# Reading an antibody interface with phosphoglycerate mutase, mutant by mutant

The target was phosphoglycerate mutase, and the sequence used here may represent just one domain of the protein.

Target sequence: MIILRHCESEFNRLYTLTGRDPGVADPCLSAQGREHARRLVHELAGEHITRILVSPFTRALETAAPIAKALGITPEITPLVRERGMYSCDEGSPASALCSAWPRLDFAGLDEIWWSDLPESDRHLQSRVQRFRSFMAAQPASGETLVVSHWWFLLGLCGDSLENGDWRHEHL

The binder was an antibody Fv, with these starting heavy and light variable domains: VH: QVQLVQSGAEVKKPGASVKVSCKAFGYIFTDSYIHWVRQAPGQGLEWVGWILISEAVTNYAQKFQGRVTMTRDTSISTAYMELSRLRSDDTAVYYCARTSTGSPHKFIWGQGTMVTVSS VL: DIQMTQSPSSVSASVGDRVTIACRASESVFFGLNWYQQRPGKAPQLLIYATRYLQSGVPSRFSGSGSGTDFTLTINSLQPEDFATYYCQQVLNVPLTFGGGTKLEIK

The predicted pose of the binder on its target:
């Protein structure tokens, strides 16, 4: 599979400038993050991607959107790859609000309140990572899947940290 | 590979200023913070502040407000810390350290610069 | 400002011992906690970031745990090279404060 950390969000931009949590729930991408997400289309053009799994956080959805459009793939929503509950940005938008904002995506399997409690324990994060590994192991073409996720989840999954908009191949 | 190389040891008199440099290698300098941390002889680590390289935005610990200035020159990938109105209890090793803006947990340290303040 | 309190300030131990060092924050730092090793006359070296993740090249006898305000560094089966000073640091909010340090000495 290919793992991708979402591009710079407005939370990331404000935190970078101040060194403090700016109190922004479910932030969108910053202008720089949107530009980066558009560039990812070219970076991933040579990769064989037939499926996109994406976190329900707005920053992940917005990162996936230009890639999904270019590939002609409808992203599949999974709360398994959501961020670890830690900062204000890790409060999500209710599933009903996401349905309104993203009418072409399917949120039917998502609970109205789907994001983790703050703070999310190590045990809970590790359990989610393991459930995701098991889910991917059961998929017939997991090597062709792009997974759009977040810093803590991907750190738990692969053991290394990724920068905003970084991607790499990961084997189960 | 990420490396930070600092300027050499300094000896100063009380009331003077010191400017320590930190040259960065092996990464995109503008995608980072440079932190400054000091350690008085036999004492613990004390965070002085950081500079966000891309914007030249600074944050200083309150103890150093009004005496410290952090700057950078992106053309030579170098950060600076200047400490003014030196006193004997400013005698310390001054370290620079790098973190990335997207992943601020992983500190990579310079070798340190000894600053001695004595009459 | 977030105050970081380390305990003990020093510990004497023998090669092969298990050592536990505690770090407490004055308010929640969630998982934004680093551990450092410093040998005499050297710069600090990152051991553990984000509470429990080992920096590249750090032996598996080091482990970190905790959350919120209470954190622990554990060294299983001490080796001669582990006799050093250890610091915690919160990396959640500026100023990025350190604990007072724990000196680990050979018994």
């Amino acid at each position: 599979m290919i793992i991708l950390r979402h591009c710079e969000s407005e939370f990331n931009r404000l935190y970078t400038l101040t060194g403090r949590d700016p109190g922004v729930a479910d932030p969108c991408l910053s202008a720089q993050g949107r530009e980066h997400a558009r560039r990812l289309v070219h970076e991933l053009a040579g990769e064989h991607i037939t499926r996109i799994l994406v976190s329900p956080f707005t920053r992940a959805l917005e990162t996936a959107a230009p890639i999904a459009k270019a590939l002609g793939i409808t992203p599949e929503i999974t709360p398994l790859v959501r961020e670890r509950g830690m900062y204000s940005c890790d409060e999500g938008s209710p599933a009903s609000a996401l349905c309104s904002a993203w009418p072409r995506l399917d949120f039917a399997g998502l609970d109205e309140i789907w994001w983790s409690d703050l703070p999310e324990s190590d045990r809970h994060l590790q359990s989610r990572v393991q459930r995701f590994r098991s889910f991917m192991a059961a998929q017939p073409a997991s090597g062709e899947t792009l997974v759009v996720s977040h810093w803590w989840f991907l750190l738990g999954l692969c053991g290394d940290s990724l920068e905003n908009g970084d991607w790499r191949h990961e084997h189960l | 590979q990420v490396q930070l190389v600092q300027s050499g040891a300094e000896v100063k008199k009380p009331g003077a200023s010191v400017k320590v440099s930190c040259k960065a290698f092996g990464y995109i300098f503008t995608d980072s913070y440079i932190h400054w941390v000091r350690q008085a002889p036999g004492q613990g680590l004390e965070w002085v502040g950081w500079i966000l390289i891309s914007e030249a935005v600074t944050n200083y610990a309150q103890k150093f407000q009004g005496r410290v200035t952090m700057t950078r020159d992106t053309s030579i990938s170098t950060a600076y810390m200047e400490l003014s109105r030196l006193r004997s209890d400013d005698t310390a090793v001054y370290y620079c350290a790098r973190t990335s803006t997207g992943s601020p947990h992983k500190f990579i340290w310079g070798q340190g610069t000894m600053v001695t303040v004595s009459s | 400002d977030i105050q970081m309190t380390q305990s003990p300030s020093s510990v004497s131990a023998s090669v092969g011992d298990r050592v536990t060092i505690a770090c407490r924050a004055s308010e929640s730092v969630f998982f934004g906690l680093n551990w450092y090793q410093q040998r005499p006359g050297k710069a600090p070296q990152l051991l553990i970031y984000a509470t429990r993740y080992l920096q590249s090249g750090v032996p598996s006898r080091f482990s970190g745990s905790g959350s919120g305000t209470d954190f622990t560094l554990t060294i299983n089966s001490l080796q001669p090279e582990d006799f050093a000073t250890y610091y915690c640091q919160q990396v959640l909010n500026v100023p990025l404060t350190f604990g007072g340090g724990t000196k680990l000495e050979i018994k």

The site on the target combined helices and loops. It included a stretch from Tyr15 to Arg20, the nonpolar and aromatic side chains of Met86, Tyr87, Trp151, Trp152 and Leu155, and a loop from Gly159 to Asn164 carrying two acidic residues. Numbering runs sequentially along each chain and follows no antibody convention.

Every structure and every verdict on binding below came from computation, not measurement. Each mutant was built on and compared with the template, the best design up to that point.

## Light F31Y

Light Phe31, in CDR-L1, rested against target Arg84 and Trp152. With F31Y, predicted affinity came out flat, and the template was kept. The tyrosine retained both contacts, reached Ser121 and Asp122, and hydrogen-bonded to Arg84 and the Asp122 backbone. Those bonds may only have repaid the cost of taking a hydroxyl out of water.

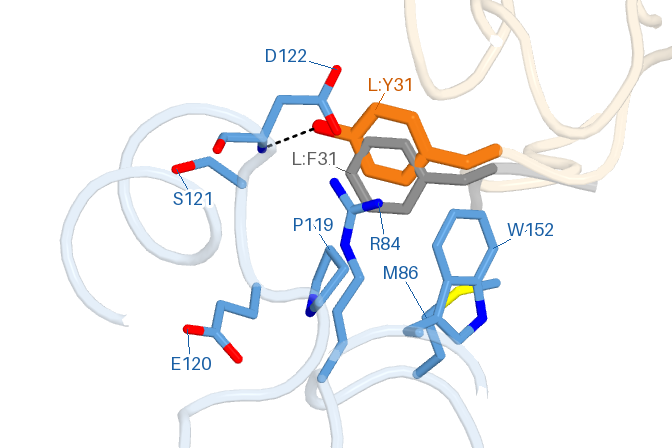
Light F31Y, with the old side chain in gray, the new one in orange, and target residues including Arg84, Asp122 and Trp152 in blue. Only one of the repeated predictions is pictured each time, with dashes for its possible hydrogen bonds; the text counts only contacts that most of the models share.

## Heavy G102R

Heavy Gly102, in CDR-H3, hydrogen-bonded through its backbone to target Arg5. With G102R in place, predicted binding was far weaker than for the template. No reliable bound arrangement emerged, so the cause is uncertain, but a long, positive side chain may have been hard to fit near Arg5.

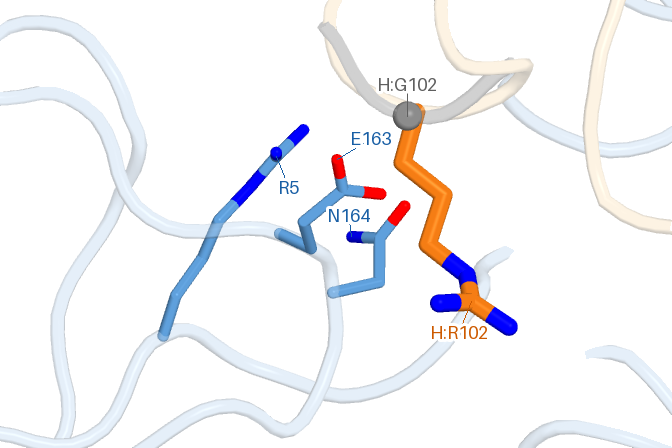
Heavy G102R beside target Arg5, Glu163 and Asn164.

## Heavy S103D

Heavy Ser103 hydrogen-bonded to target Trp151 and, through its own backbone, to Glu163. Once mutated by S103D, the antibody was predicted to bind far more strongly, and this mutant became the template.

The aspartate bonded to Trp151 and Ser161 and lay against Glu163. Nearby, target Asp160 gained a salt bridge with heavy Lys106 and a hydrogen bond with light Tyr49. A carboxylate can accept several hydrogen bonds, which may have helped seat the antibody against this loop despite the loop's negative charge.

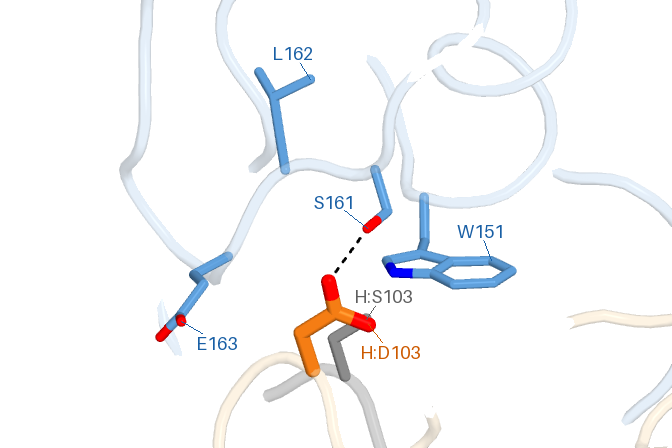
Heavy S103D with target Trp151, Ser161 and Glu163.

## Light Y49A

Light Tyr49, a framework residue, touched target Leu155 and hydrogen-bonded to Asp160 and the Ser161 backbone. Predicted affinity for Y49A went sharply down. Alanine made no lasting contact, and heavy Asp103 lost its bond to Trp151 and its packing with Glu163. Removing the ring probably loosened the surrounding interface too.

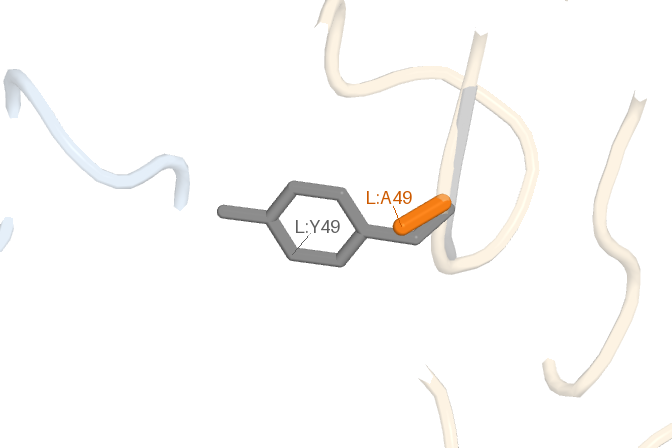
Light Y49A, with the old binder overlaid on the new pose and no target residue near enough to draw.

## Heavy T101I and light L92I

Heavy Thr101 touched target Thr16, while light Leu92 leaned on Tyr87 and bonded through its backbone to Tyr15. With T101I and L92I in place, modelled binding was far weaker than for the template. Both isoleucines kept these contacts, although light Tyr49 lost its bond to the target's Ser161 backbone. The contacts do not explain so large a drop, and neither mutation can be singled out.

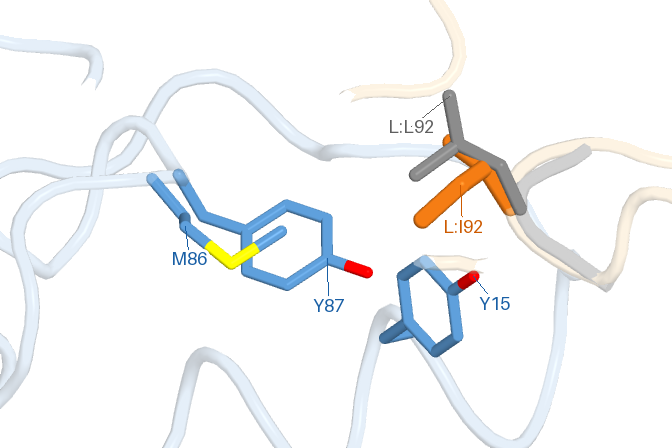
Light L92I near target Tyr15, Met86 and Tyr87.

## Heavy G102S and light F31Y

Heavy Gly102 still offered only its backbone bond to target Arg5, and light Phe31 now touched Arg84, Met86, Asp122 and Trp152. Given G102S and F31Y together, the antibody was expected to bind more strongly, and both were carried forward.

The serine kept the Arg5 bond, nestled against Glu163 and Asn164, and hydrogen-bonded to Glu163 and the Asn164 backbone. The tyrosine again bonded to Arg84 and the Asp122 backbone. Since F31Y alone had been neutral, the serine seems the likelier contributor, though that comparison used an earlier template.

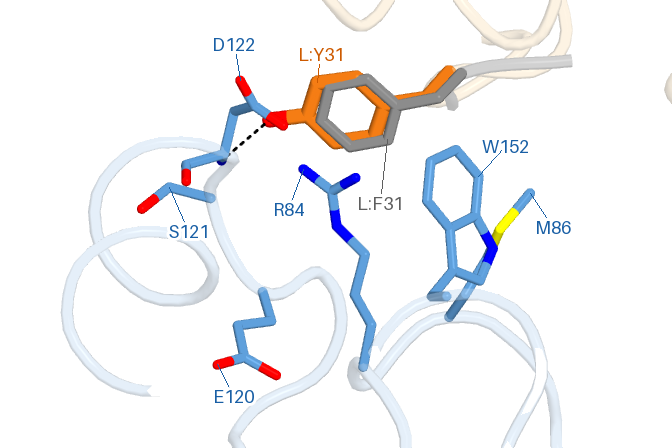
Light F31Y among target Arg84, Met86, Asp122 and Trp152.

## Light Y49F

In the new template, light Tyr49 contacted target Leu155 and bonded to the Ser161 backbone. Computed affinity stayed level with Y49F, which was not adopted. Phenylalanine gave up the hydrogen bond but lay against Trp151 and Leu155, suggesting that the ring mattered more than the hydroxyl.

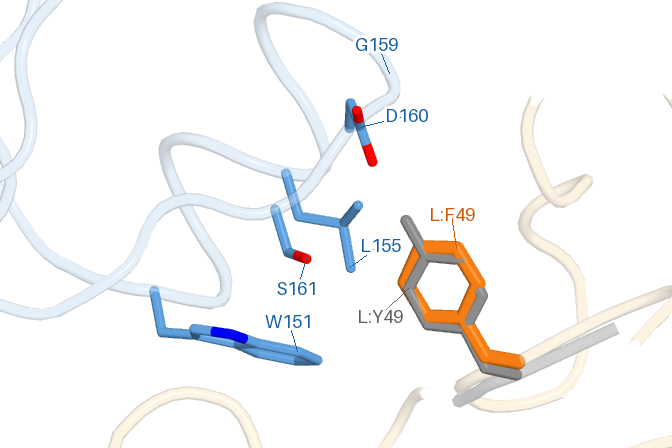
Light Y49F beside target Trp151, Leu155 and Ser161.

## Light N93Q

Light Asn93, in CDR-L3, only grazed target Gly19. With N93Q in place, predicted binding was about the same, and the template stood. The longer glutamine reached Arg20, a contact that apparently added little by itself.

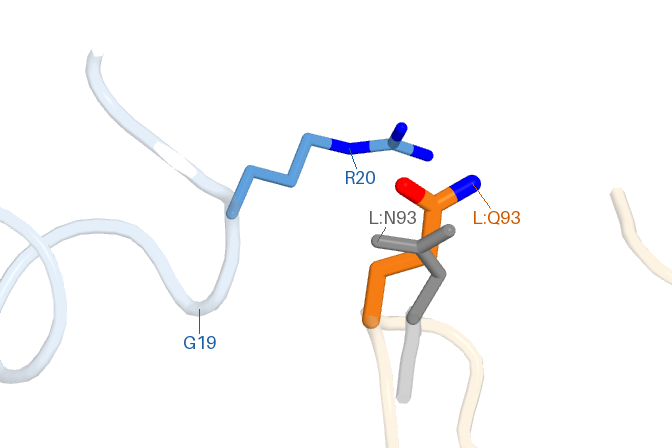
Light N93Q next to target Gly19 and Arg20.

## Heavy N59Q

Heavy Asn59, in CDR-H2, made marginal contact with target Thr18. Carrying N59Q, the antibody was expected to bind about as strongly as before, so the template was unchanged. Glutamine hydrogen-bonded to the Thr18 backbone, perhaps merely replacing an equally good bond to water.

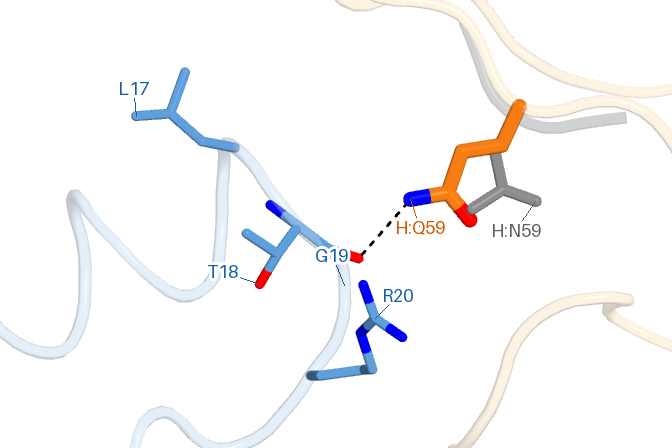
Heavy N59Q along the target stretch from Leu17 to Arg20.

## Heavy S102D and light F30V

Heavy Ser102 engaged target Arg5, Glu163 and Asn164, while light Phe30 covered Met86 and Pro119. Predicted affinity fell steeply with S102D and F30V. The aspartate lost the serine's hydrogen bonds to Glu163 and Asn164 and brought negative charge close to target Glu8 and Glu163. The valine kept Met86 but missed Pro119. Repulsion and reduced packing could both have contributed.

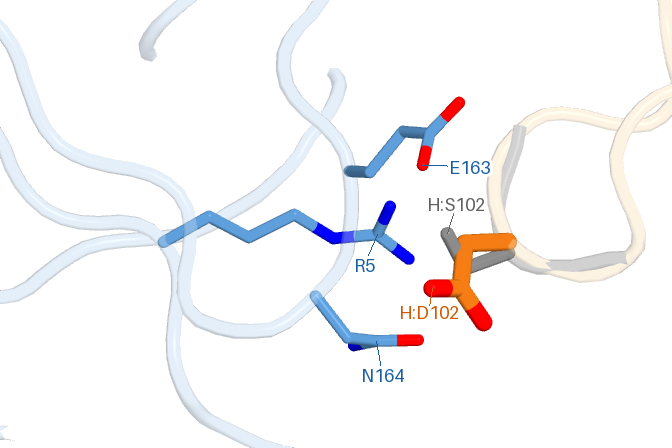
Heavy S102D with target Arg5, Glu163 and Asn164.

## Light Y49V

This mutant returned to light Tyr49 and its contacts with target Leu155 and Ser161. With Y49V in place, computed binding was weaker than for the template. Like alanine, valine found no stable partner. Being hydrophobic was apparently insufficient without the reach of an aromatic ring.

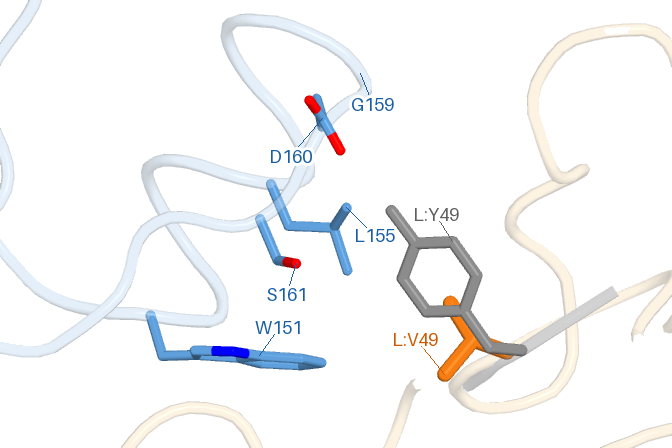
Light Y49V near target Trp151, Leu155 and Ser161.

## Light Y31K

Light Tyr31 sat against target Arg84, Asp122 and Trp152, hydrogen-bonding to the first two. After Y31K, the antibody was predicted to bind far less strongly. Lysine formed a salt bridge with Asp122, but light Arg52 lost its own bridge to that residue, and the new charge lay close to Arg84. The mutant seems to have traded one salt bridge for another while adding repulsion and losing a ring.

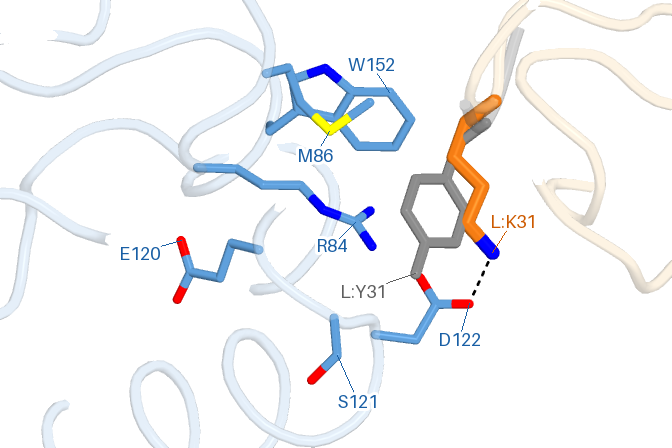
Light Y31K among target Arg84, Asp122 and Trp152.

## Heavy S102G and light R52S

Heavy Ser102 bonded to target Arg5, Glu163 and Asn164, and light Arg52, in CDR-L2, paired with Asp122. For S102G with R52S, predicted affinity went down. Glycine made backbone bonds to Arg5 and Glu163 but let go of Asn164, while light Ser52 had no persistent contact. Either loss, or both, could account for the decline.

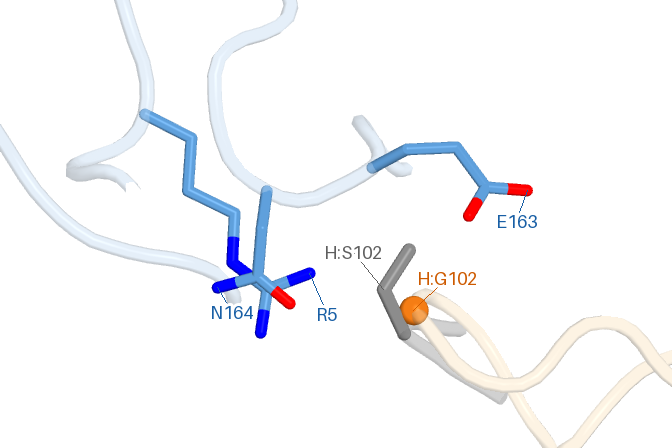
Heavy S102G beside target Arg5, Glu163 and Asn164.

## Heavy K106Q

Heavy Lys106, in CDR-H3, formed a salt bridge with target Asp160 and a hydrogen bond with Ser161. With K106Q in place, modelled binding was weaker than for the template. Glutamine preserved the hydrogen bond but not the bridge, and light Tyr49 lost its bond to the Ser161 backbone. The positive charge was probably what made lysine useful here.

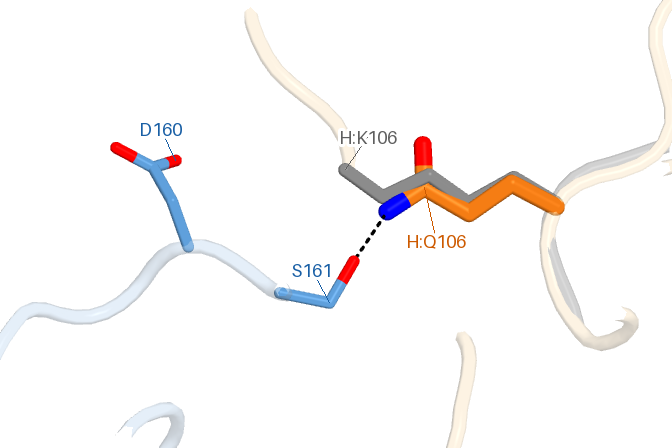
Heavy K106Q with target Asp160 and Ser161.

## Heavy Y33H and light N93Q

Heavy Tyr33, in CDR-H1, rested on target Thr16 and bonded to its backbone, while light Asn93 skimmed Gly19. Mutated by Y33H and N93Q, the antibody was predicted to bind more strongly, and it became the template.

Histidine kept both Thr16 interactions, glutamine again reached Arg20, and light Val94 gained packing and a backbone-to-backbone hydrogen bond with Gly19. N93Q alone had been neutral on the same template, which points to Y33H, by itself or in combination. Its smaller ring may have let this target segment settle closer.

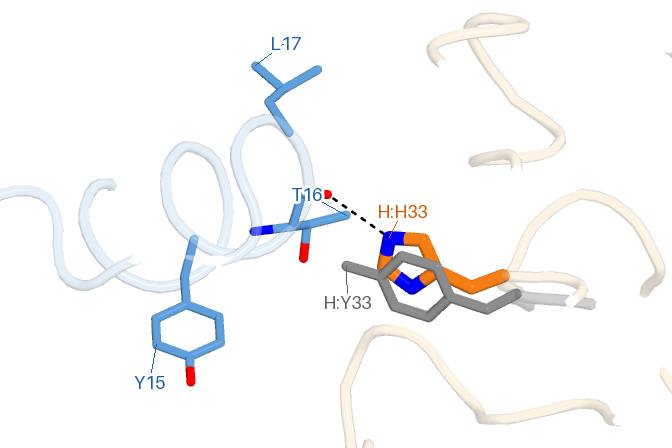
Heavy Y33H next to target Tyr15, Thr16 and Leu17.

## Heavy D103W and light Y53V

Heavy Asp103 bonded to target Trp151 and Ser161 and touched Glu163, while light Tyr53 lay on Leu155. Computed affinity dropped with D103W and Y53V. The tryptophan contacted Met86, Tyr87, Trp151 and Trp152, and the valine still met Leu155. However, the aspartate's hydrogen bonds disappeared, and heavy His105 came away from Trp151. The added bulk may have displaced better interactions, although the loss of the light-chain ring could also have mattered.

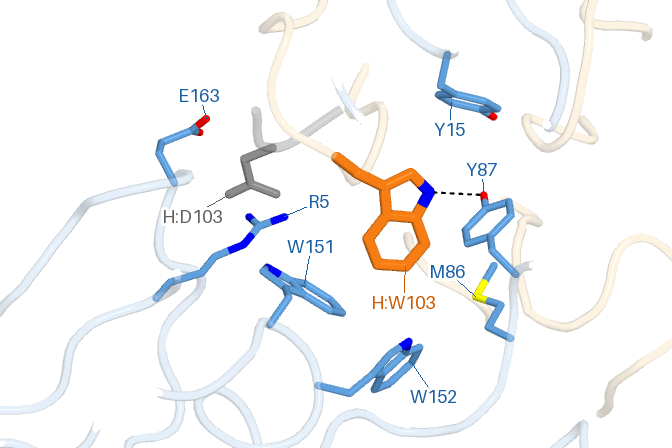
Heavy D103W among target Met86, Tyr87, Trp151 and Trp152.

## Light G32N

Light Gly32, in CDR-L1, had no consistent contact with the target. With G32N in place, predicted binding was stronger than for the template, and the mutation was kept. Asparagine pressed against target Tyr87 and hydrogen-bonded to it, probably filling unused space without disturbing its neighbours.

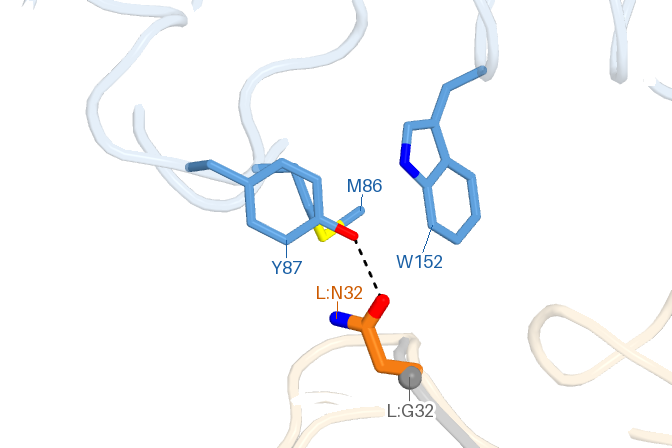
Light G32N near target Met86, Tyr87 and Trp152.

## The resulting design

The G32N mutant was the best overall, with far stronger predicted binding than the starting antibody. It carried heavy Y33H, G102S and S103D, and light F31Y, G32N and N93Q.

Final sequence: VH: QVQLVQSGAEVKKPGASVKVSCKAFGYIFTDSHIHWVRQAPGQGLEWVGWILISEAVTNYAQKFQGRVTMTRDTSISTAYMELSRLRSDDTAVYYCARTSTSDPHKFIWGQGTMVTVSS VL: DIQMTQSPSSVSASVGDRVTIACRASESVFYNLNWYQQRPGKAPQLLIYATRYLQSGVPSRFSGSGSGTDFTLTINSLQPEDFATYYCQQVLQVPLTFGGGTKLEIK

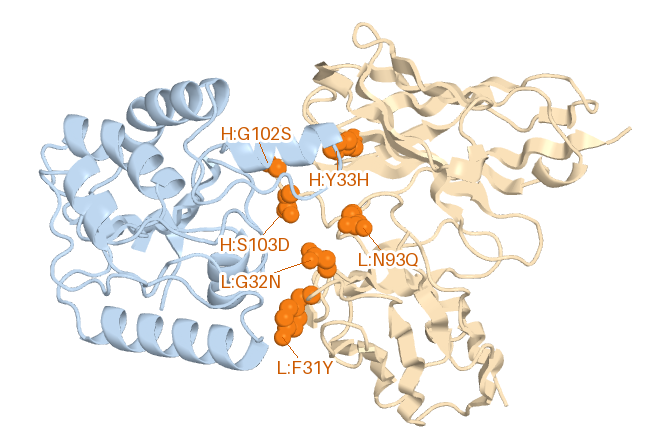
The whole final complex, with the target in pale blue, the binder in pale orange, and side chains that differ from the start as orange spheres.

## What the predictions favored

Along the target loop from Asp160 to Asn164, the predictions favored well-placed polar groups in heavy CDR-H3: a small hydroxyl at 102, aspartate at 103 for Trp151 and Ser161, and a positive charge at 106 for Asp160. Against target Thr16, they preferred histidine at heavy 33, tested alongside glutamine at light 93.

In the light chain, they favored aromatic rings at 31, against target Arg84 and Trp152, and at 49, against Leu155, with phenylalanine and tyrosine about equal as single swaps. Asparagine at light 32 supplied a partner for target Tyr87.

They disfavored arginine at heavy 102, lysine at light 31, small side chains at light 49 and loss of the charge at heavy 106. Heavy T101I, S102D, S102G and D103W each fared poorly with a light-chain partner mutation, so those warnings apply to the pairs. Extra contacts alone did not guarantee better predicted binding, and the gains came where existing interactions largely survived.